Client: The target is a DUF4168 domain-containing protein from Cetobacterium: MKKVVTLLFFLLVGISTFAEEGLGIIGDQDFKSVGVSQENIDNVKKIINEASSKYKMLVLDKKSIEIEVNKCILDGAEKNLPKLDELADKLGNIEAQMIKDKFRYQIAVQKYISTEQYIKAREIAIQRLQKLNDQK

The starting nanobody, numbered sequentially along its chain, is: QVQLQESGGGLVQAGGSLRLSCAASGNKFKIYKMGWYRQAPGKEREFVAGIVDDVTAYADSVKGRFTISRDNAKNTVYLQMNSLKPEDTAVYYCAASLKPFSPNYWGQGTQVTVSS

The predicted pose of the binder on its target:
Amino acid sequence: MKKVVTLLFFLLVGISTFAEEGLGIIGDQDFKSVGVSQENIDNVKKIINEASSKYKMLVLDKKSIEIEVNKCILDGAEKNLPKLDELADKLGNIEAQMIKDKFRYQIAVQKYISTEQYIKAREIAIQRLQKLNDQK
Amino acid sequence: QVQLQESGGGLVQAGGSLRLSCAASGNKFKIYKMGWYRQAPGKEREFVAGIVDDVTAYADSVKGRFTISRDNAKNTVYLQMNSLKPEDTAVYYCAASLKPFSPNYWGQGTQVTVSS
């Protein structure tokens, strides 16, 4: 990873969504092994909880609009085209908010865990799980 | 403008069930989204369940155990809570939103306590 990419850690480079998967396989011990305090881990978990809650609400909004789109198409797409365009604008706004939230939650998490620490902790977690799998 | 009244909280043994209700009043417009959040002491408020029309979403920690439903004629949302665990102990808040991206209206909360 280039230095500029590390600083930016944007969704355009790659999607790591705390709202969808939280911290995944990374445990507290993995973070501690790369120098992250328990206090910082706890603060990140609070951020992840908020992100997950917000994401699930946006997904609910998106699913509701998608159902209305399907009803409009089944009733007749041509006659409902103005309504379909309006619904498409609403879907676009929801998607934009999801992307904006990813930026904000990534920035918030980076106050407590650097990108370098996160990558190293993830590598340690992968190796830990491989060892556990090898033991049985 | 919108007032939310929760009911149905209380003390229940682990493994038990509880049904929360929340009635909305004072709104001039159709309520778009209703939902439930919870807050345990010392923790952040977290999403539990939400509903828009017939579409539902759940927090992972309650999926399969809790069911949200809505009676539009009564402007009331329900939360059926089954297989309760001590971890479910919290103040449960009803939330309502009049349109996407609008701030929620909040109820006063109802205490749910799950004993071991």

Consultant: Every structure and binding effect discussed here is computed rather than measured.

Client: True or false: with Y32I and V52G, the binder no longer binds the target as well as the starting sequence.

Consultant: True, it is predicted to bind less well. In CDR1, Y32 hydrogen-bonds to and rests against target D61, while V52 in CDR2 sits against target L60 and S64. Isoleucine lacks the hydroxyl and glycine has no side chain, so either loss could matter. The start remains the parent sequence, which only an improvement replaces.

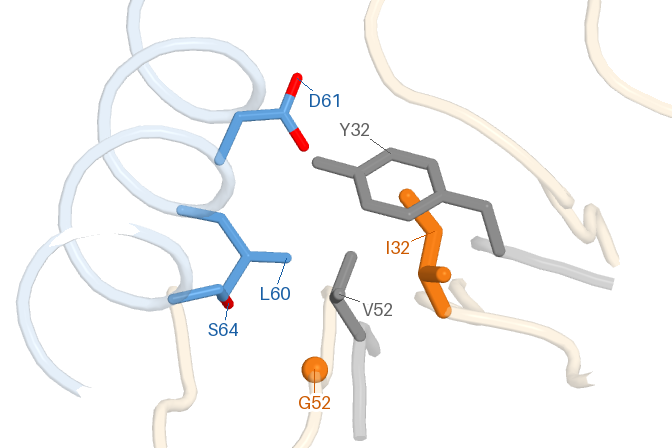
Y32I and V52G are shown with old side chains in gray, new in orange, and target L60, D61 and S64 in blue. Throughout, dashed lines are the polar contacts of just the one model drawn; the text follows the consensus of the predictions, so the two can differ.

Client: Do Y32K and G50M disrupt the binder's association with the target?

Consultant: Yes, predicted association is disrupted. Lysine might in principle pair with target D61, and methionine adds bulk where G50 in CDR2 just grazes target L60. No reliable binding position emerges, and the two effects cannot be separated.

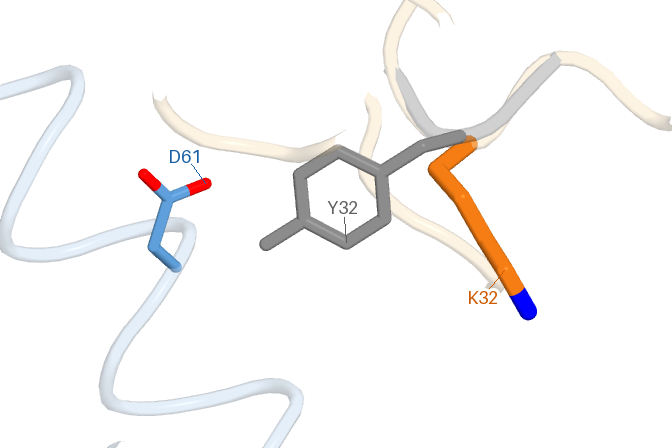
Y32K is overlaid on the parent pose beside target D61.

Client: Would G50R with F101I likely compromise the binder's hold?

Consultant: Yes, the modelled hold weakens. F101 in CDR3 lies against target N93, I94 and Q97. Isoleucine may cover that patch poorly, or arginine may crowd position 50, but the variant's placement is too uncertain to tell.

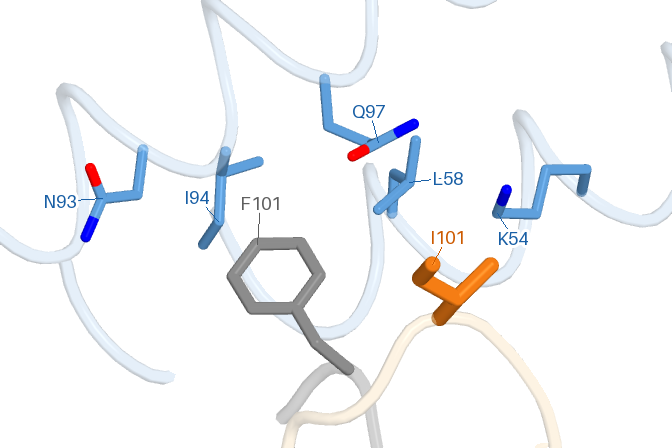
F101I is overlaid on the parent pose near target N93, I94 and Q97.

Client: True or false: with Y32W alone, the binder binds less well than the parent sequence.

Consultant: True, by prediction. The complex becomes uncertain although the side chain stays aromatic, suggesting that tyrosine's size or its hydrogen bond to target D61 matters.

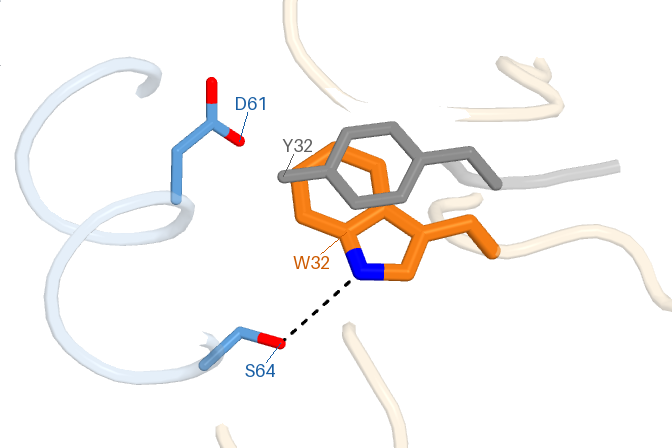
Y32W appears beside target D61 and S64.

Client: Does A59P disrupt association?

Consultant: Yes, computed association suffers. A59 in CDR2 only brushes target K56, so its contacts explain little. Proline may strain the backbone, though there is no dependable complex to show it.

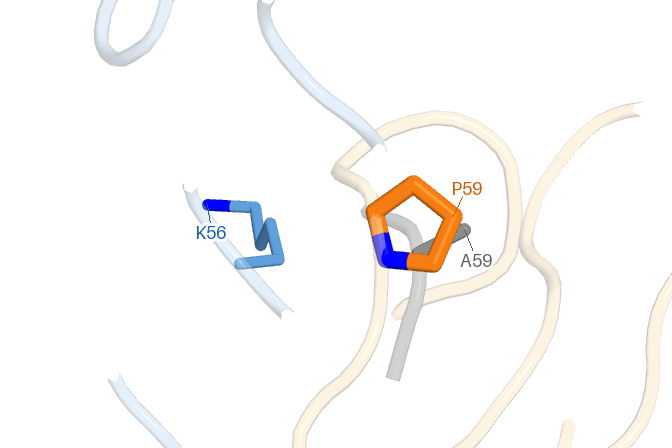
A59P appears beside target K56.

Client: Would V52T likely loosen the hold?

Consultant: Yes, a looser hold is expected, with no settled placement. Threonine nearly matches valine's shape but trades a methyl for a hydroxyl, so the contact with target L60 probably favors a nonpolar partner.

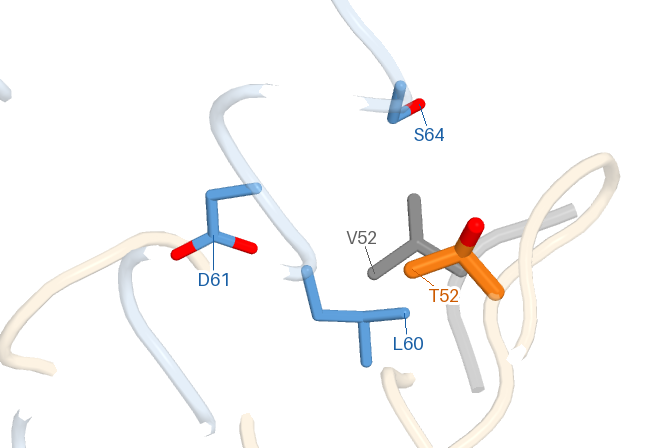
V52T appears with target L60, D61 and S64.

Client: True or false: N104R leaves the binder weaker than the parent sequence.

Consultant: True, predicted binding falls. N104 in CDR3 has no consistent contact with the target, and the arginine variant cannot be placed reliably, so contacts do not explain this step.

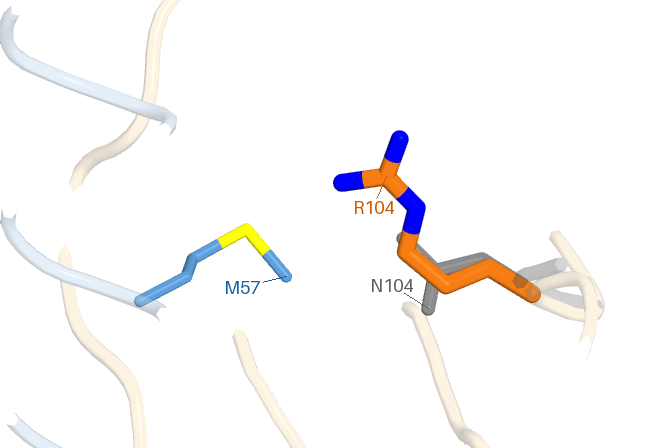
N104R is overlaid on the parent pose with target M57.

Client: Do G50Y and D53S disrupt association?

Consultant: Yes, modelled association is disrupted. These CDR2 residues only skim target L60 and S64, respectively. A ring may not fit where glycine sits, but no clear complex emerges, and losing the aspartate could also count.

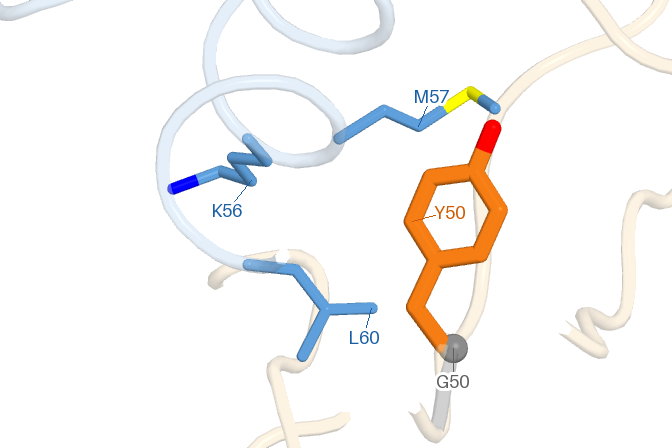
G50Y is overlaid on the parent pose near target K56, M57 and L60.

Client: Would F101H likely compromise the hold?

Consultant: Unlikely; the predicted hold stays about the same. Histidine gives up packing against target N93 and I94, but keeps Q97, hydrogen-bonds to it, and adds a backbone hydrogen bond with target D61. Polar gains seem to offset lost packing. The parent sequence keeps F101.

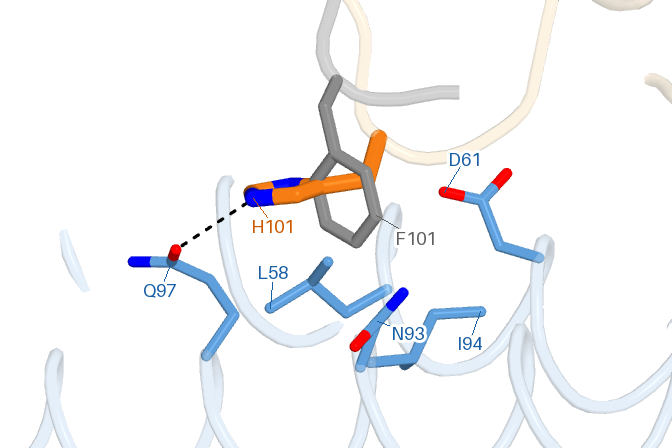
F101H appears with target D61, N93, I94 and Q97.

Client: True or false: with V52Q, the binder no longer binds as well.

Consultant: True, computed binding is weaker, and the arrangement is uncertain. Glutamine is longer and more polar than valine, again suggesting that a compact hydrophobe suits the spot by target L60 and S64.

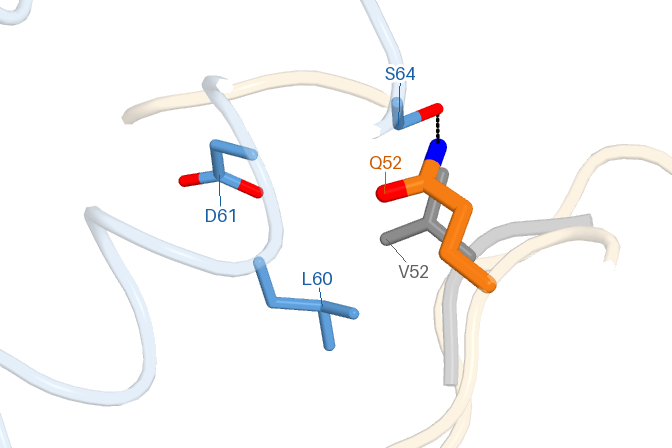
V52Q appears with target L60, D61 and S64.

Client: Do K33Y and P100R disrupt association?

Consultant: Yes, in the prediction, which finds no convincing fit. K33 in CDR1 lies along target M57 and L60 and forms a salt bridge with D61, which tyrosine cannot do. P100 in CDR3 has no stable contact, but arginine there may contribute to the loss too.

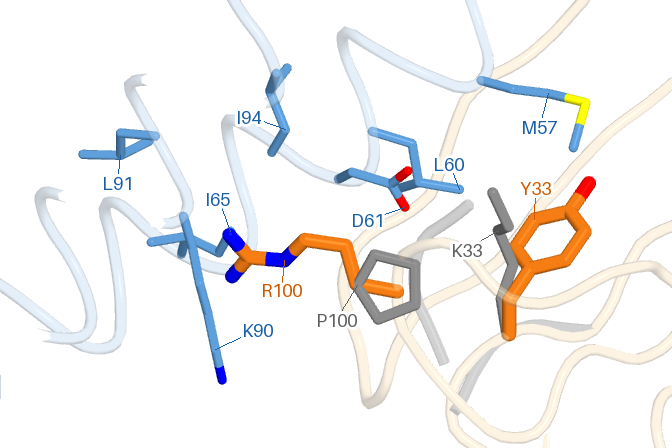
K33Y and P100R are overlaid on the parent pose near target M57, L60, D61, K90 and I94.

Client: Would P100L likely compromise the hold?

Consultant: Unlikely; the hold is predicted to tighten greatly. Where proline makes no lasting contact, leucine packs against target D61, K90 and I94. It plausibly buries hydrophobic surface against the isoleucine and the carbon portions of the charged residues. This mutation joins the parent sequence.

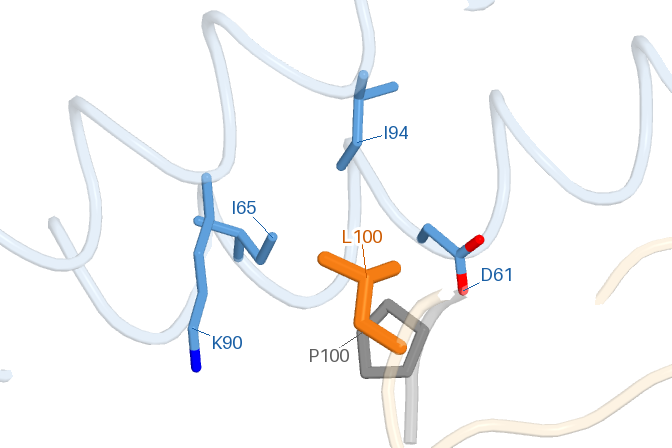
P100L appears with target D61, I65, K90 and I94.

Client: True or false: with Y32F and L100F, the binder falls short of this new parent sequence.

Consultant: True, predicted binding is far weaker, with no trustworthy placement. Position 32 loses its hydroxyl beside target D61, while a rigid ring may fit leucine's patch badly. Either could be responsible.

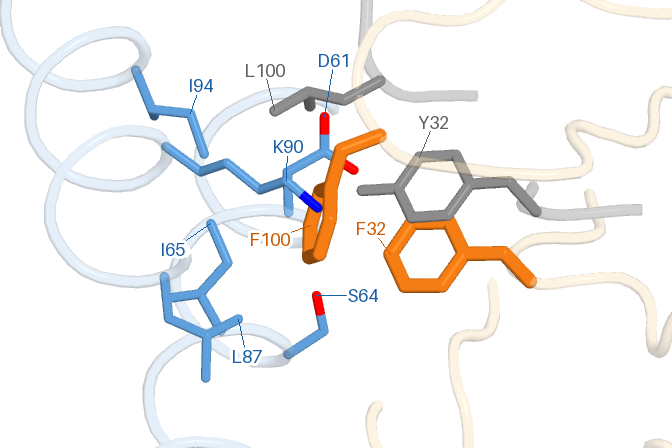
Y32F and L100F appear with target D61, S64, K90 and I94.

Client: Do V52A and A57L disrupt association?

Consultant: Yes, modelled association is severely disrupted. Both original CDR2 residues touch target L60. Shrinking valine may leave a gap, while leucine adds bulk nearby, but the complex is unresolved and neither mutation is isolated.

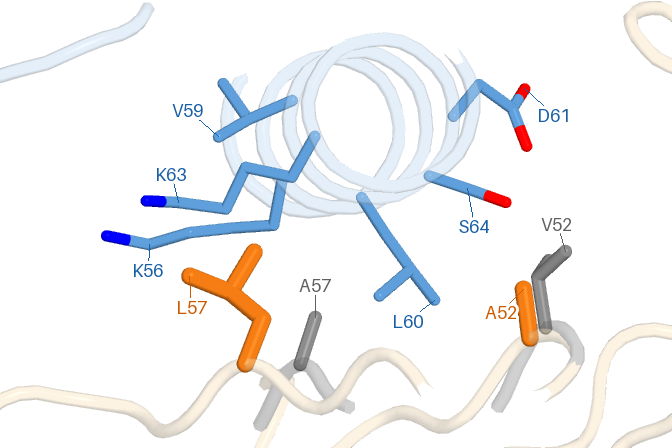
V52A and A57L appear with target K56, V59, L60 and S64.

Client: Would L100H likely weaken the hold?

Consultant: Yes, the predicted hold is much weaker. Histidine still touches target D61, K90 and I94 and adds I65, while binder Y32 stops packing against D61. Reaching the patch is apparently not enough; a polar ring probably suits it less than leucine does.

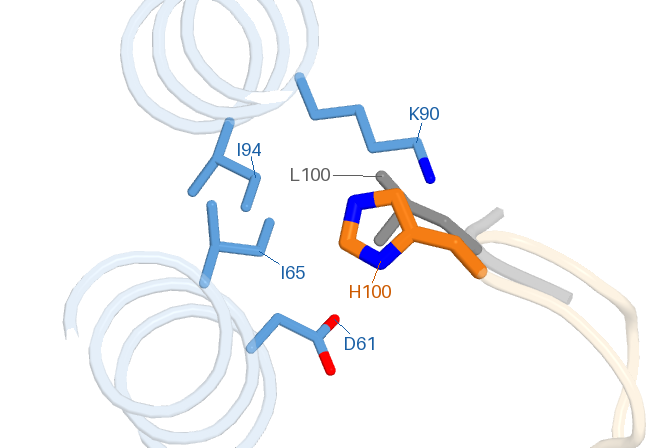
L100H appears with target D61, I65, K90 and I94.

Client: True or false: with G50P, the binder binds less well than the parent sequence.

Consultant: True, far less well by computation. G50 lightly touches target M57 and L60, and the proline variant finds no clear position. This site may need glycine's small size or backbone freedom.

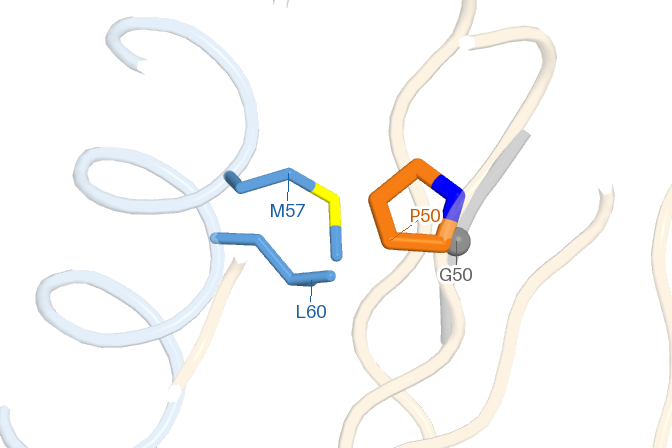
G50P is overlaid on the parent pose near target M57 and L60.

Client: Do Y32G and V52A disrupt association?

Consultant: Yes, predicted association drops sharply, leaving no reliable complex. The mutations remove the side chain that bonds to target D61 and trim the one against target L60 and S64, so both may cost contact.

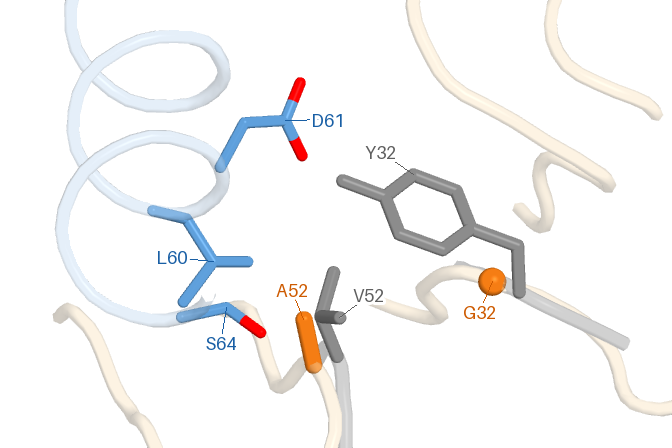
Y32G and V52A appear with target L60, D61 and S64.

Client: Would V55A with A57L likely compromise the hold?

Consultant: Unlikely; the modelled hold tightens, and both mutations are kept. In CDR2, A55 gives up target L60 but retains K63 and S64, while L57 keeps target L60 and adds K56 and V59. Binder R45 and T56 gain backbone hydrogen bonds with target N49 and K63, respectively. Binder D54 gains a salt bridge to target K71, while binder D60 loses one to target K56.

Redistributing bulk may seat the loop better, though neither mutation earns the credit alone. Since L57 is tolerated here, V52A looks the likelier problem in their earlier pairing.

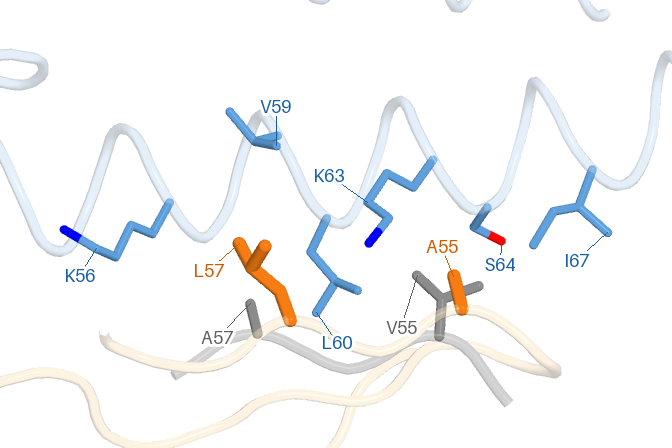
V55A and A57L appear with target K56, V59, L60, K63 and S64.

Client: Which design is best overall?

Consultant: The one carrying V55A, A57L and P100L. It is predicted to bind far better than the start, with moderate confidence in its interface: QVQLQESGGGLVQAGGSLRLSCAASGNKFKIYKMGWYRQAPGKEREFVAGIVDDATLYADSVKGRFTISRDNAKNTVYLQMNSLKPEDTAVYYCAASLKLFSPNYWGQGTQVTVSS

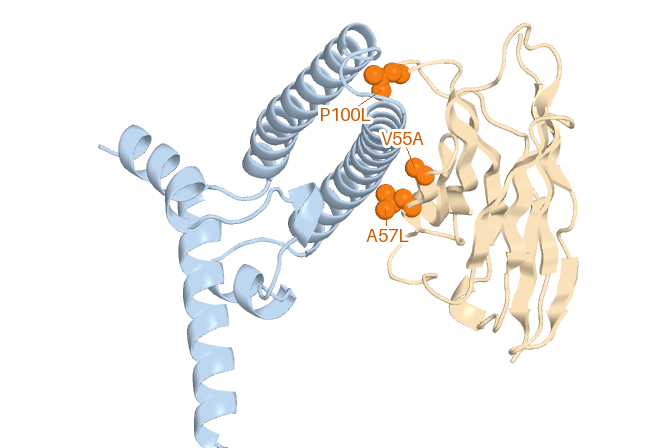
The final complex shows the target in pale blue, the binder in pale orange, and the side chains changed by V55A, A57L and P100L as orange spheres.

Client: What does this target want from a binder?

Consultant: The predictions favor well-sized aliphatic side chains against its helices: leucine at binder position 100 by target I94, valine at 52 by target L60, and alanine at 55 paired with leucine at 57. They also favor keeping binder Y32 and K33 as the hydrogen-bonding and charged partners of target D61, although K33 is never changed alone. Binder position 101 accepts phenylalanine or histidine. Framework residues E44, R45 and F47 add contacts, but no step varies them.

The predictions disfavor polar residues at binder position 52, histidine at 100, replacing Y32, proline at 50 or 59, and arginine at 104. Bulky residues at 50 also fare poorly, though they appear only alongside other mutations.